Researcher: The target is a TY-Chap central domain-containing protein from Bacteroidales.

Target sequence: MTRHEMVVSVLQSLGFKPQIDDEGDIFIRYQMKTFYVMGSSSDDEDYLVVVFPQMYEVNEGEETKVLAVCNKITREIKLAKVYIDQTLKNVSAGCEFYYNGEESLKTCLDKAIEILGMVRLTFIKTMRSFD

Starting minibinder: SLEARFEAFLASYTPEDLAFEVAGPPDLPEAEDNAAEFEGMSDEERRQFFFDVFLDFEKYERDYIR

The two are predicted to dock like this:
């Protein structure tokens, strides 16, 4: 079983309906959100990133506040990386991990998706705390 | 109480904030369909939807704040 096939199988066992995009990346639709499971090349050892892309659009003039909030959440929420992406216009969030076997993968994916499903609400709440 | 915390949760967000939770990113093709499904709900069904989100959010905070 390839790493790709194992990820699809594990996501199905968690109750998701994984699909594969044109670039070969696995994604799921959950709680009205799209999450990507990105395994980089096949030569990476058992390492994956789950990404919630473009969860917030950065408006002109809020860049410093947004970075402070990204930094705070990354420090305070287990596993979560919250960041402005390379376009400099959007905030994304990611959970990345090494795993060892299918059971470890299932636990890591389940927790990553739970965190990423809720982290936007933390982001908005934290942004409001600086008002 | 549980109800007081739910009301505080709702008060923490604007309608625009919550629209994202209902419809997803506005530039995705499914956003209109998701919004229409939500608009077809009764007020009680919408409130139940956000109560379930609130319960999930409290669990997430308990489990994942360092």
């Amino acid at each position: 079983m390839t790493r790709h096939e194992m990820v699809v199988s594990v996501l199905q066992s968690l109750g998701f309906k994984p699909q594969i995009d044109d670039e070969g990346d696995i994604f799921i639709r959950y709680q009205m959100k799209t999450f990507y499971v990105m395994g980089s090349s096949s030569d990476d050892e058992d390492y994956l990133v789950v990404v919630f892309p473009q969860m917030y659009e950065v408006n002109e003039g809020e860049e410093t506040k947004v970075l402070a909030v990204c930094n705070k959440i990354t420090r305070e929420i287990k596993l979560a990386k919250v960041y402005i992406d390379q376009t400099l216009k959007n905030v994304s969030a990611g959970c990345e991990f090494y795993y060892n076997g299918e059971e470890s993968l299932k636990t890591c994916l389940d927790k990553a998706i739970e965190i990423l499903g809720m982290v936007r609400l933390t982001f908005i709440k934290t942004m409001r705390s600086f008002d | 109480s549980l109800e007081a915390r739910f009301e505080a949760f709702l008060a923490s967000y604007t309608p625009e904030d919550l629209a994202f939770e209902v419809a997803g990113p506005p530039d995705l093709p499914e956003a209109e369909d998701n919004a229409a499904e939500f608009e077809g709900m009764s007020d009680e069904e919408r409130r139940q939807f956000f109560f379930d989100v609130f319960l999930d959010f409290e669990k997430y905070e308990r489990d994942y704040i360092r």

Modeller: All structures and binding effects here are computed, and would take experiments to confirm.

Researcher: The first step is E61D, in the binder's fourth helix. How does it fare?

Modeller: It is computed to be strongly unfavorable. Glu61 forms a salt bridge with target Lys125, whereas Asp61 has no lasting contact. Aspartate keeps the charge but is one carbon shorter, so it probably cannot reach.

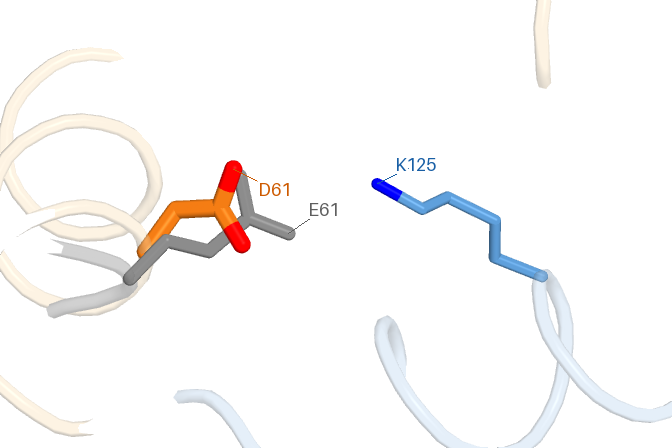
E61D beside target Lys125, with the old side chain gray, the new one orange and target residues blue. Dashes in these pictures mark polar contacts in a single prediction; only those that persist from model to model count as bonds in the text.

Researcher: What about the same shortening in a binder loop, E30D?

Modeller: That is computed to be neutral. Asp30 still rests against Arg29 on a target strand, but the salt bridge Glu30 makes with it is gone. This ion pair seems dispensable.

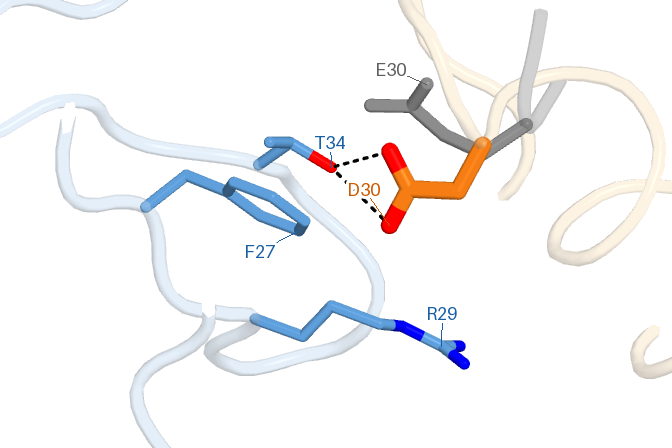
E30D with target Phe27, Arg29 and Thr34, the old binder overlaid on the new pose.

Researcher: And D56W, in the fourth helix?

Modeller: The mutation is computed to be very unfavorable. Aspartate and tryptophan both lie against target Met118, so the large ring gains no new partner. It may be too bulky here, or the carboxylate may be missed.

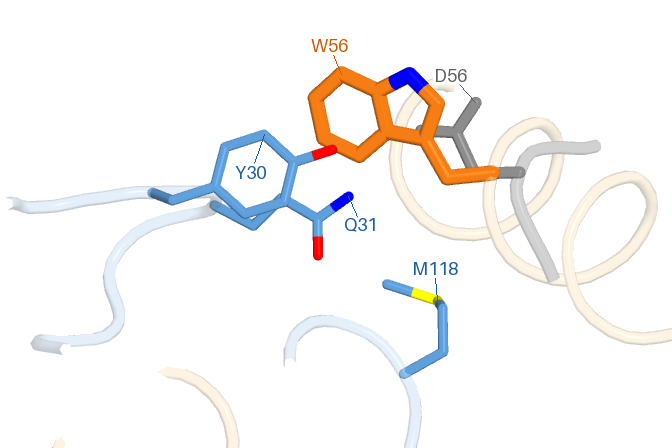
D56W near target Tyr30, Gln31 and Met118.

Researcher: What does Y13F do, in the loop after the first helix?

Modeller: It is computed to make little difference. Losing the hydroxyl removes a hydrogen bond to the backbone of target Leu121, but the ring stays on Leu121 and Ile124 and also meets Lys125. That packing may be what matters.

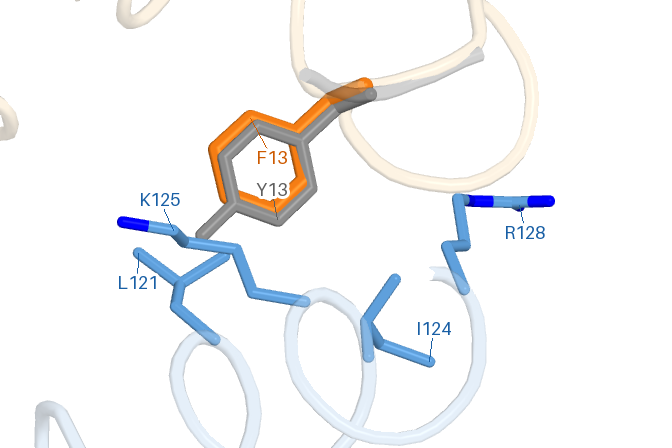
Y13F among target Leu121, Ile124, Lys125 and Arg128.

Researcher: How about Y64N, in the binder's tail?

Modeller: The effect is computed to be neutral. Tyr64 packs against target Lys78, Lys111, Glu114 and Ile115, with a hydrogen bond to Glu114 and a backbone pairing with Lys78. Asn64 keeps both bonds and the Ile115 contact, and adds a hydrogen bond to Lys111, perhaps offsetting the lost ring.

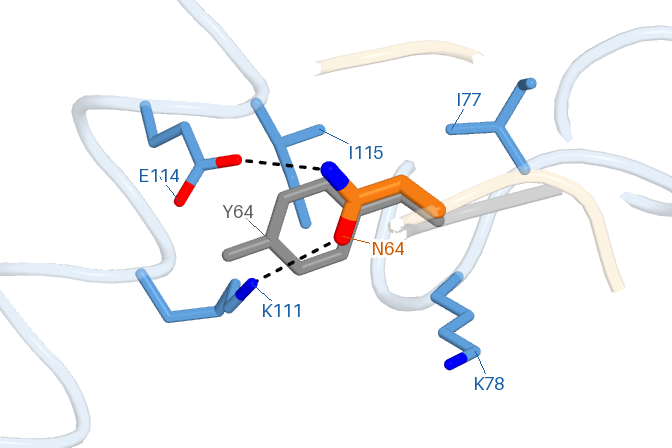
Y64N with target Ile77, Lys78, Lys111, Glu114 and Ile115.

Researcher: And Y64M at the same spot?

Modeller: Methionine is computed to be unfavorable. It keeps the backbone pairing with target Lys78 and touches Glu114 and Ile115, but loses the Lys111 contact and the hydrogen bond to Glu114. This charged patch seems to prefer a polar group.

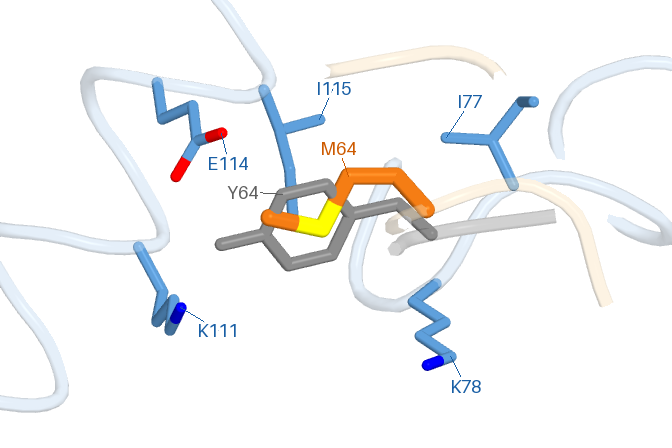
Y64M with target Ile77, Lys78, Lys111, Glu114 and Ile115.

Researcher: What follows from reversing a loop charge with E30K?

Modeller: The reversal is computed to be neutral. Lys30 gives up the bridge to target Arg29 and lies on Phe27 and Thr34 instead. Binder Phe38 and Met41 also pick up target Met32, and binder Phe49 meets target Gln31. Again, the bridge looks optional.

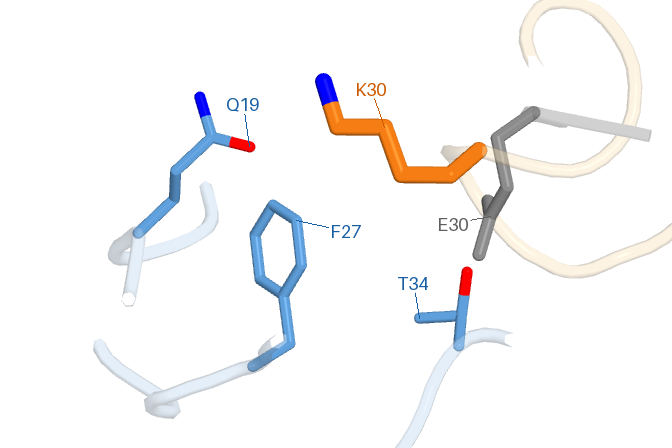
E30K with target Gln19, Phe27 and Thr34, the old binder overlaid on the new pose.

Researcher: Next is K59H, in the fourth helix.

Modeller: This step is computed to be unfavorable. Lys59 forms a salt bridge with target Glu114, which His59 only grazes, and binder Phe9 also leaves target Leu121. Histidine is shorter and mostly uncharged, which likely makes it a poor partner for the acid.

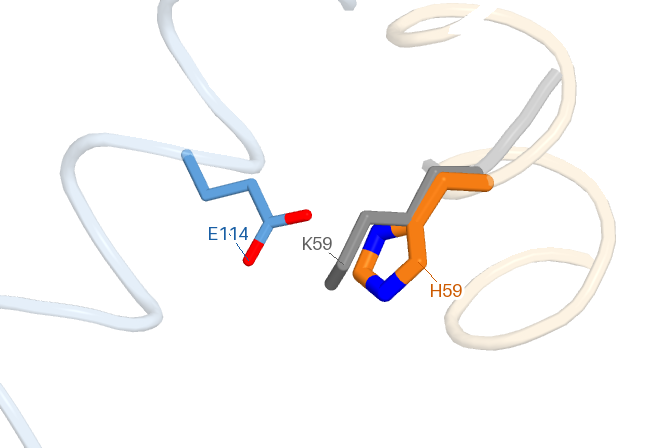
K59H beside target Glu114.

Researcher: What about E21D, in the second helix?

Modeller: It is computed to leave things about level. Glu21 bridges target Lys33 and Arg120 and packs against Leu121, while Asp21 merely brushes Met32. New packing elsewhere may compensate: binder Leu18 on target Leu121, and binder Phe38 on target Met32.

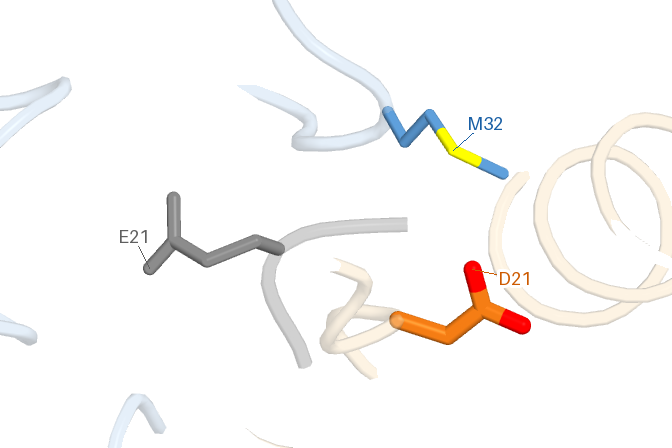
E21D near target Met32, the old binder overlaid on the new pose.

Researcher: Back at position 61, how does E61K do?

Modeller: Lysine is computed to be unfavorable. It loses the bridge to target Lys125, whose charge it now shares, and finds no other partner. Binder Phe49 gains packing on target Gln31, and binder Asp56 a hydrogen bond to target Tyr30, apparently without covering the loss.

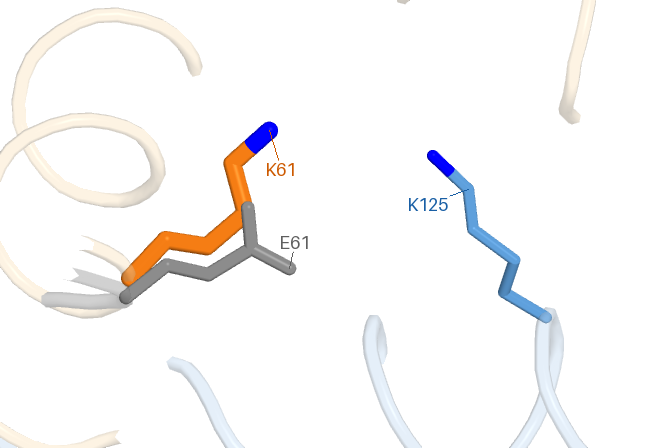
E61K beside target Lys125.

Researcher: And D56F?

Modeller: It is computed to be strongly unfavorable. Phe56 touches target Met118 just as aspartate does. Binder Val22 gains target Met32, while binder Tyr64 loses its packing on target Lys78. Both aromatics fare badly, suggesting that this position suits something small and polar.

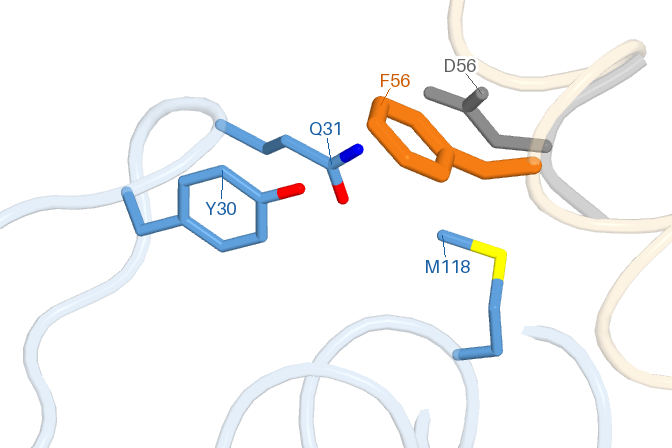
D56F near target Tyr30, Gln31 and Met118.

Researcher: What if position 61 keeps its length but loses its charge, with E61Q?

Modeller: That is computed to be unfavorable. Gln61 holds neither target Lys125 nor anything else. Together, the three substitutions suggest that this bridge needs both reach and negative charge.

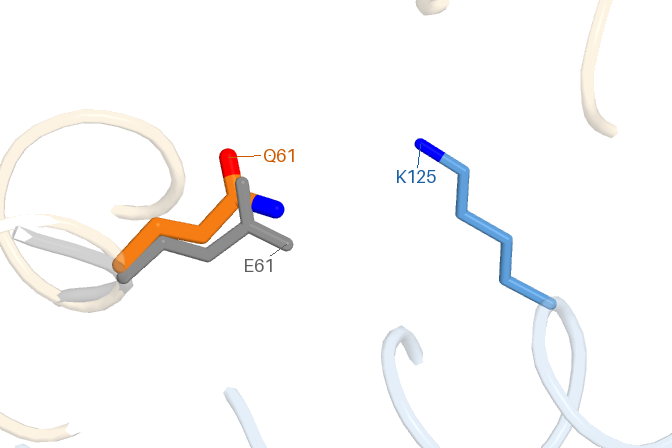
E61Q beside target Lys125.

Researcher: How does F9L fare, in the first helix?

Modeller: Leucine is computed to be unfavorable. Phe9 rests on target Leu121, but Leu9 makes no steady contact. Binder Phe57 also loses Leu121 and binder Tyr13 loses target Ile124, although binder Phe20 gains target Tyr56 and Ile124. The ring may help hold this hydrophobic cluster together.

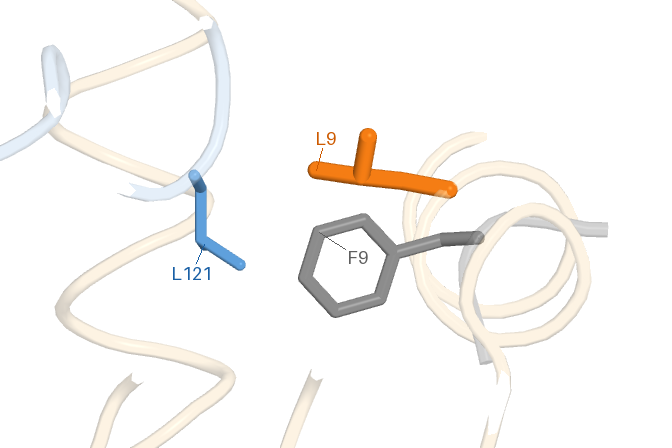
F9L beside target Leu121.

Researcher: And S12Q, further along that helix?

Modeller: The result is computed to be neutral. Ser12 just skims target Arg128, whereas Gln12 lies against Lys125 and makes a backbone hydrogen bond with Arg128. Such contacts are probably exposed to water and worth little.

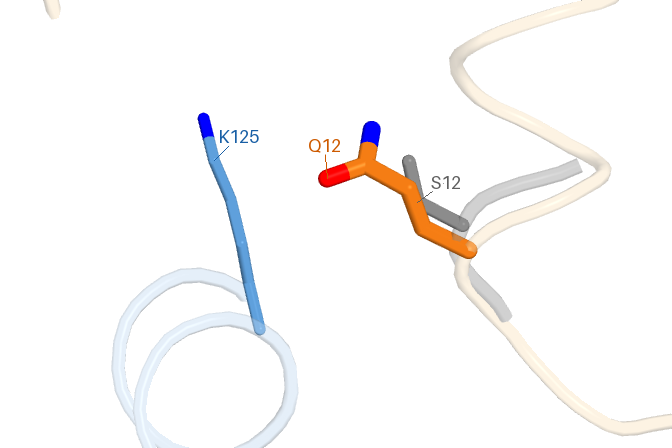
S12Q beside target Lys125.

Researcher: What about T14R, in the adjoining loop?

Modeller: It is computed to have no real effect. Thr14 hardly meets target Arg128, while Arg14 packs against it, bringing like charges together. Binder Asp17 also loses a backbone hydrogen bond with target Arg120. The added packing may balance these costs.

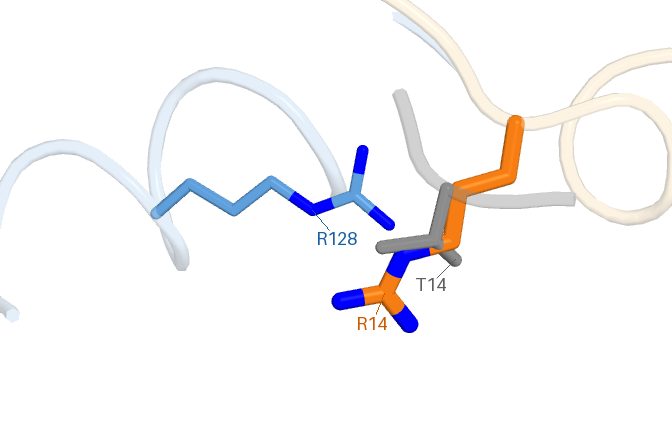
T14R beside target Arg128.

Researcher: Returning to the tail, what does Y64H do?

Modeller: It is computed to be strongly favorable, and becomes the working design. The pose shifts, and of tyrosine's contacts His64 keeps only the packing on target Lys78. Binder Ser12 gains a hydrogen bond to target Lys125, and binder Phe20 gains target Tyr56 and Ile124. Meanwhile binder Phe9 leaves target Leu121, and binder Tyr13 loses its hydrogen bond there and its packing on Ile124. A compact polar ring may suit the charged surroundings, but these contacts do not explain so large a gain.

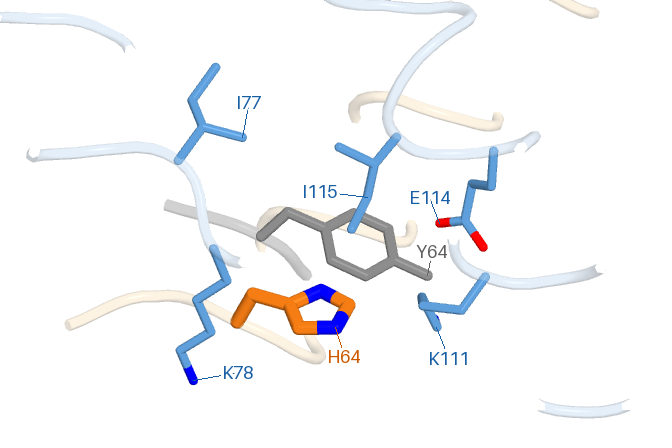
Y64H with target Ile77, Lys78, Lys111, Glu114 and Ile115.

Researcher: With His64 in place, how does the loop mutation L28F fare?

Modeller: It is computed to be very unfavorable. Leu28 sits against target Gln54, while Phe28 only brushes Arg29, Lys33 and Thr34. Contacts also rearrange along the binder's fourth helix, where Asp63 trades a salt bridge with target Lys111 for a backbone hydrogen bond with Lys78. The ring may not fit where leucine does, displacing the loop.

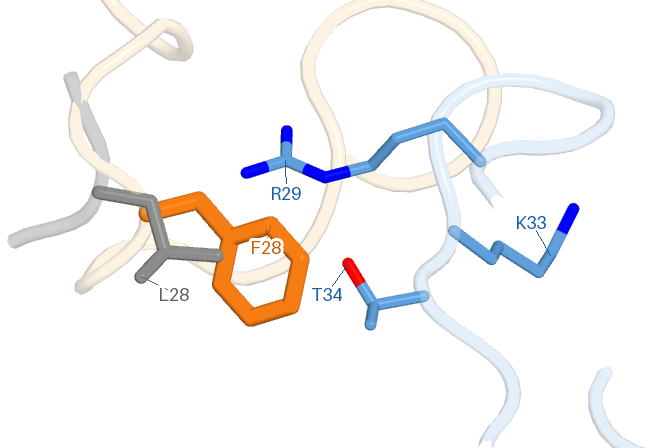
L28F with target Arg29, Lys33 and Thr34, the old binder overlaid on the new pose.

Researcher: And F20L, in the second helix?

Modeller: This mutation is computed to be favorable, and joins His64 in the working design. Leu20 keeps phenylalanine's packing on target Tyr56, Arg120 and Ile124 and adds a backbone hydrogen bond with Arg120. Binder Phe9 and Tyr13 recover the contacts they lost with Y64H, though binder Glu30 lets go of target Arg29, and binder Asn34 and Phe38 lose contacts with target Met32. The smaller side chain may let the helix settle closer.

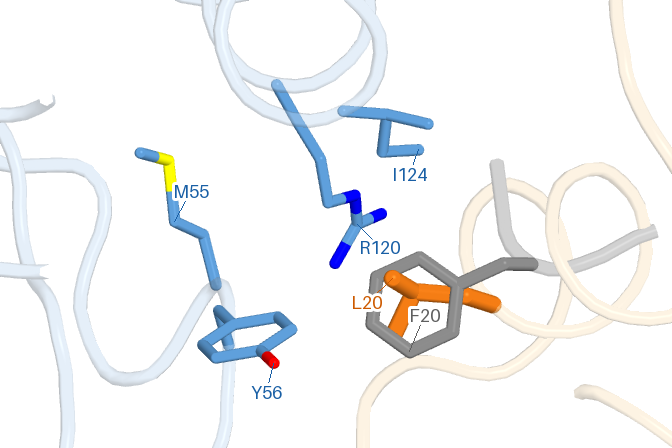
F20L among target Met55, Tyr56, Arg120 and Ile124.

Researcher: What about its neighbor, with E21Y?

Modeller: Tyrosine is computed to be unfavorable. It stays on target Leu121 and hydrogen-bonds to Gln31, Lys33 and the backbone of Gly117, but gives up the salt bridges to Lys33 and Arg120. Since E21D loses those without penalty in the starting design, the cost may come from putting a bulky, uncharged ring here.

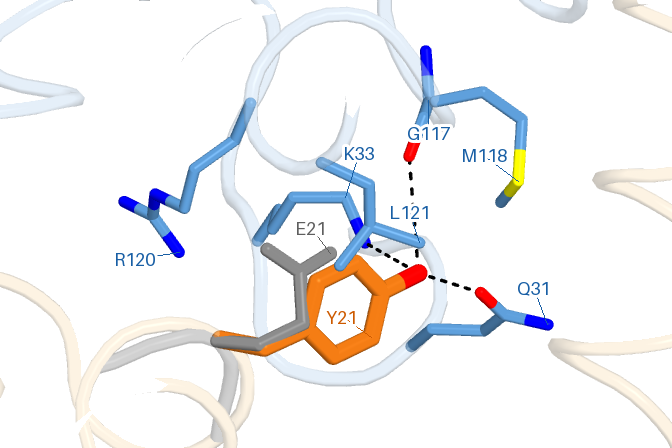
E21Y among target Gln31, Lys33, Gly117, Met118, Arg120 and Leu121.

Researcher: Which design comes out best overall?

Modeller: The one carrying Y64H and F20L. It is computed to be far more favorable than the start, with a confidently predicted interface.

Final sequence: SLEARFEAFLASYTPEDLALEVAGPPDLPEAEDNAAEFEGMSDEERRQFFFDVFLDFEKYERDHIR

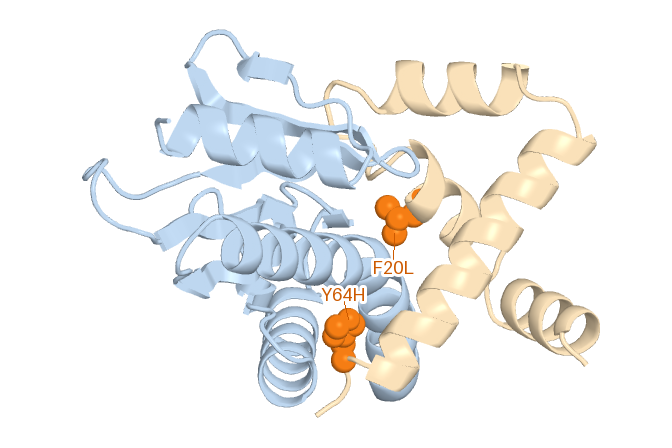
The final complex, with the target pale blue, the binder pale orange and the changed side chains as orange spheres.

Researcher: So what does this target want from a binder?

Modeller: The predictions favor hydrophobic cover along the target helix bearing Ile115, Met118, Leu121 and Ile124. Binder Phe9, Tyr13, Leu20, Phe57 and Tyr60 supply it. Position 9 does better with a ring than with leucine, position 13 accepts either tyrosine or phenylalanine, and leucine is preferred at 20 and in the loop at 28.

Around that patch, they favor long, complementary charges: binder Lys59 for target Glu114, and binder Glu21 for target Lys33 and Arg120, though aspartate is tolerated at 21. Binder Glu61 outperforms every replacement tried in the starting design, although its bridge to target Lys125 is absent from the final model.

Small or compact polar residues suit binder positions 56 and 64. In the final model, Asp56 hydrogen-bonds to target Tyr30 and Gln31, while His64 again bonds to target Glu114 and pairs with the Lys78 backbone.

The predictions argue against aromatics at binder positions 21, 28 and 56, histidine at 59 and methionine at 64, while positions 12, 14 and 30 look tolerant. Extra contacts alone do not ensure better predicted binding.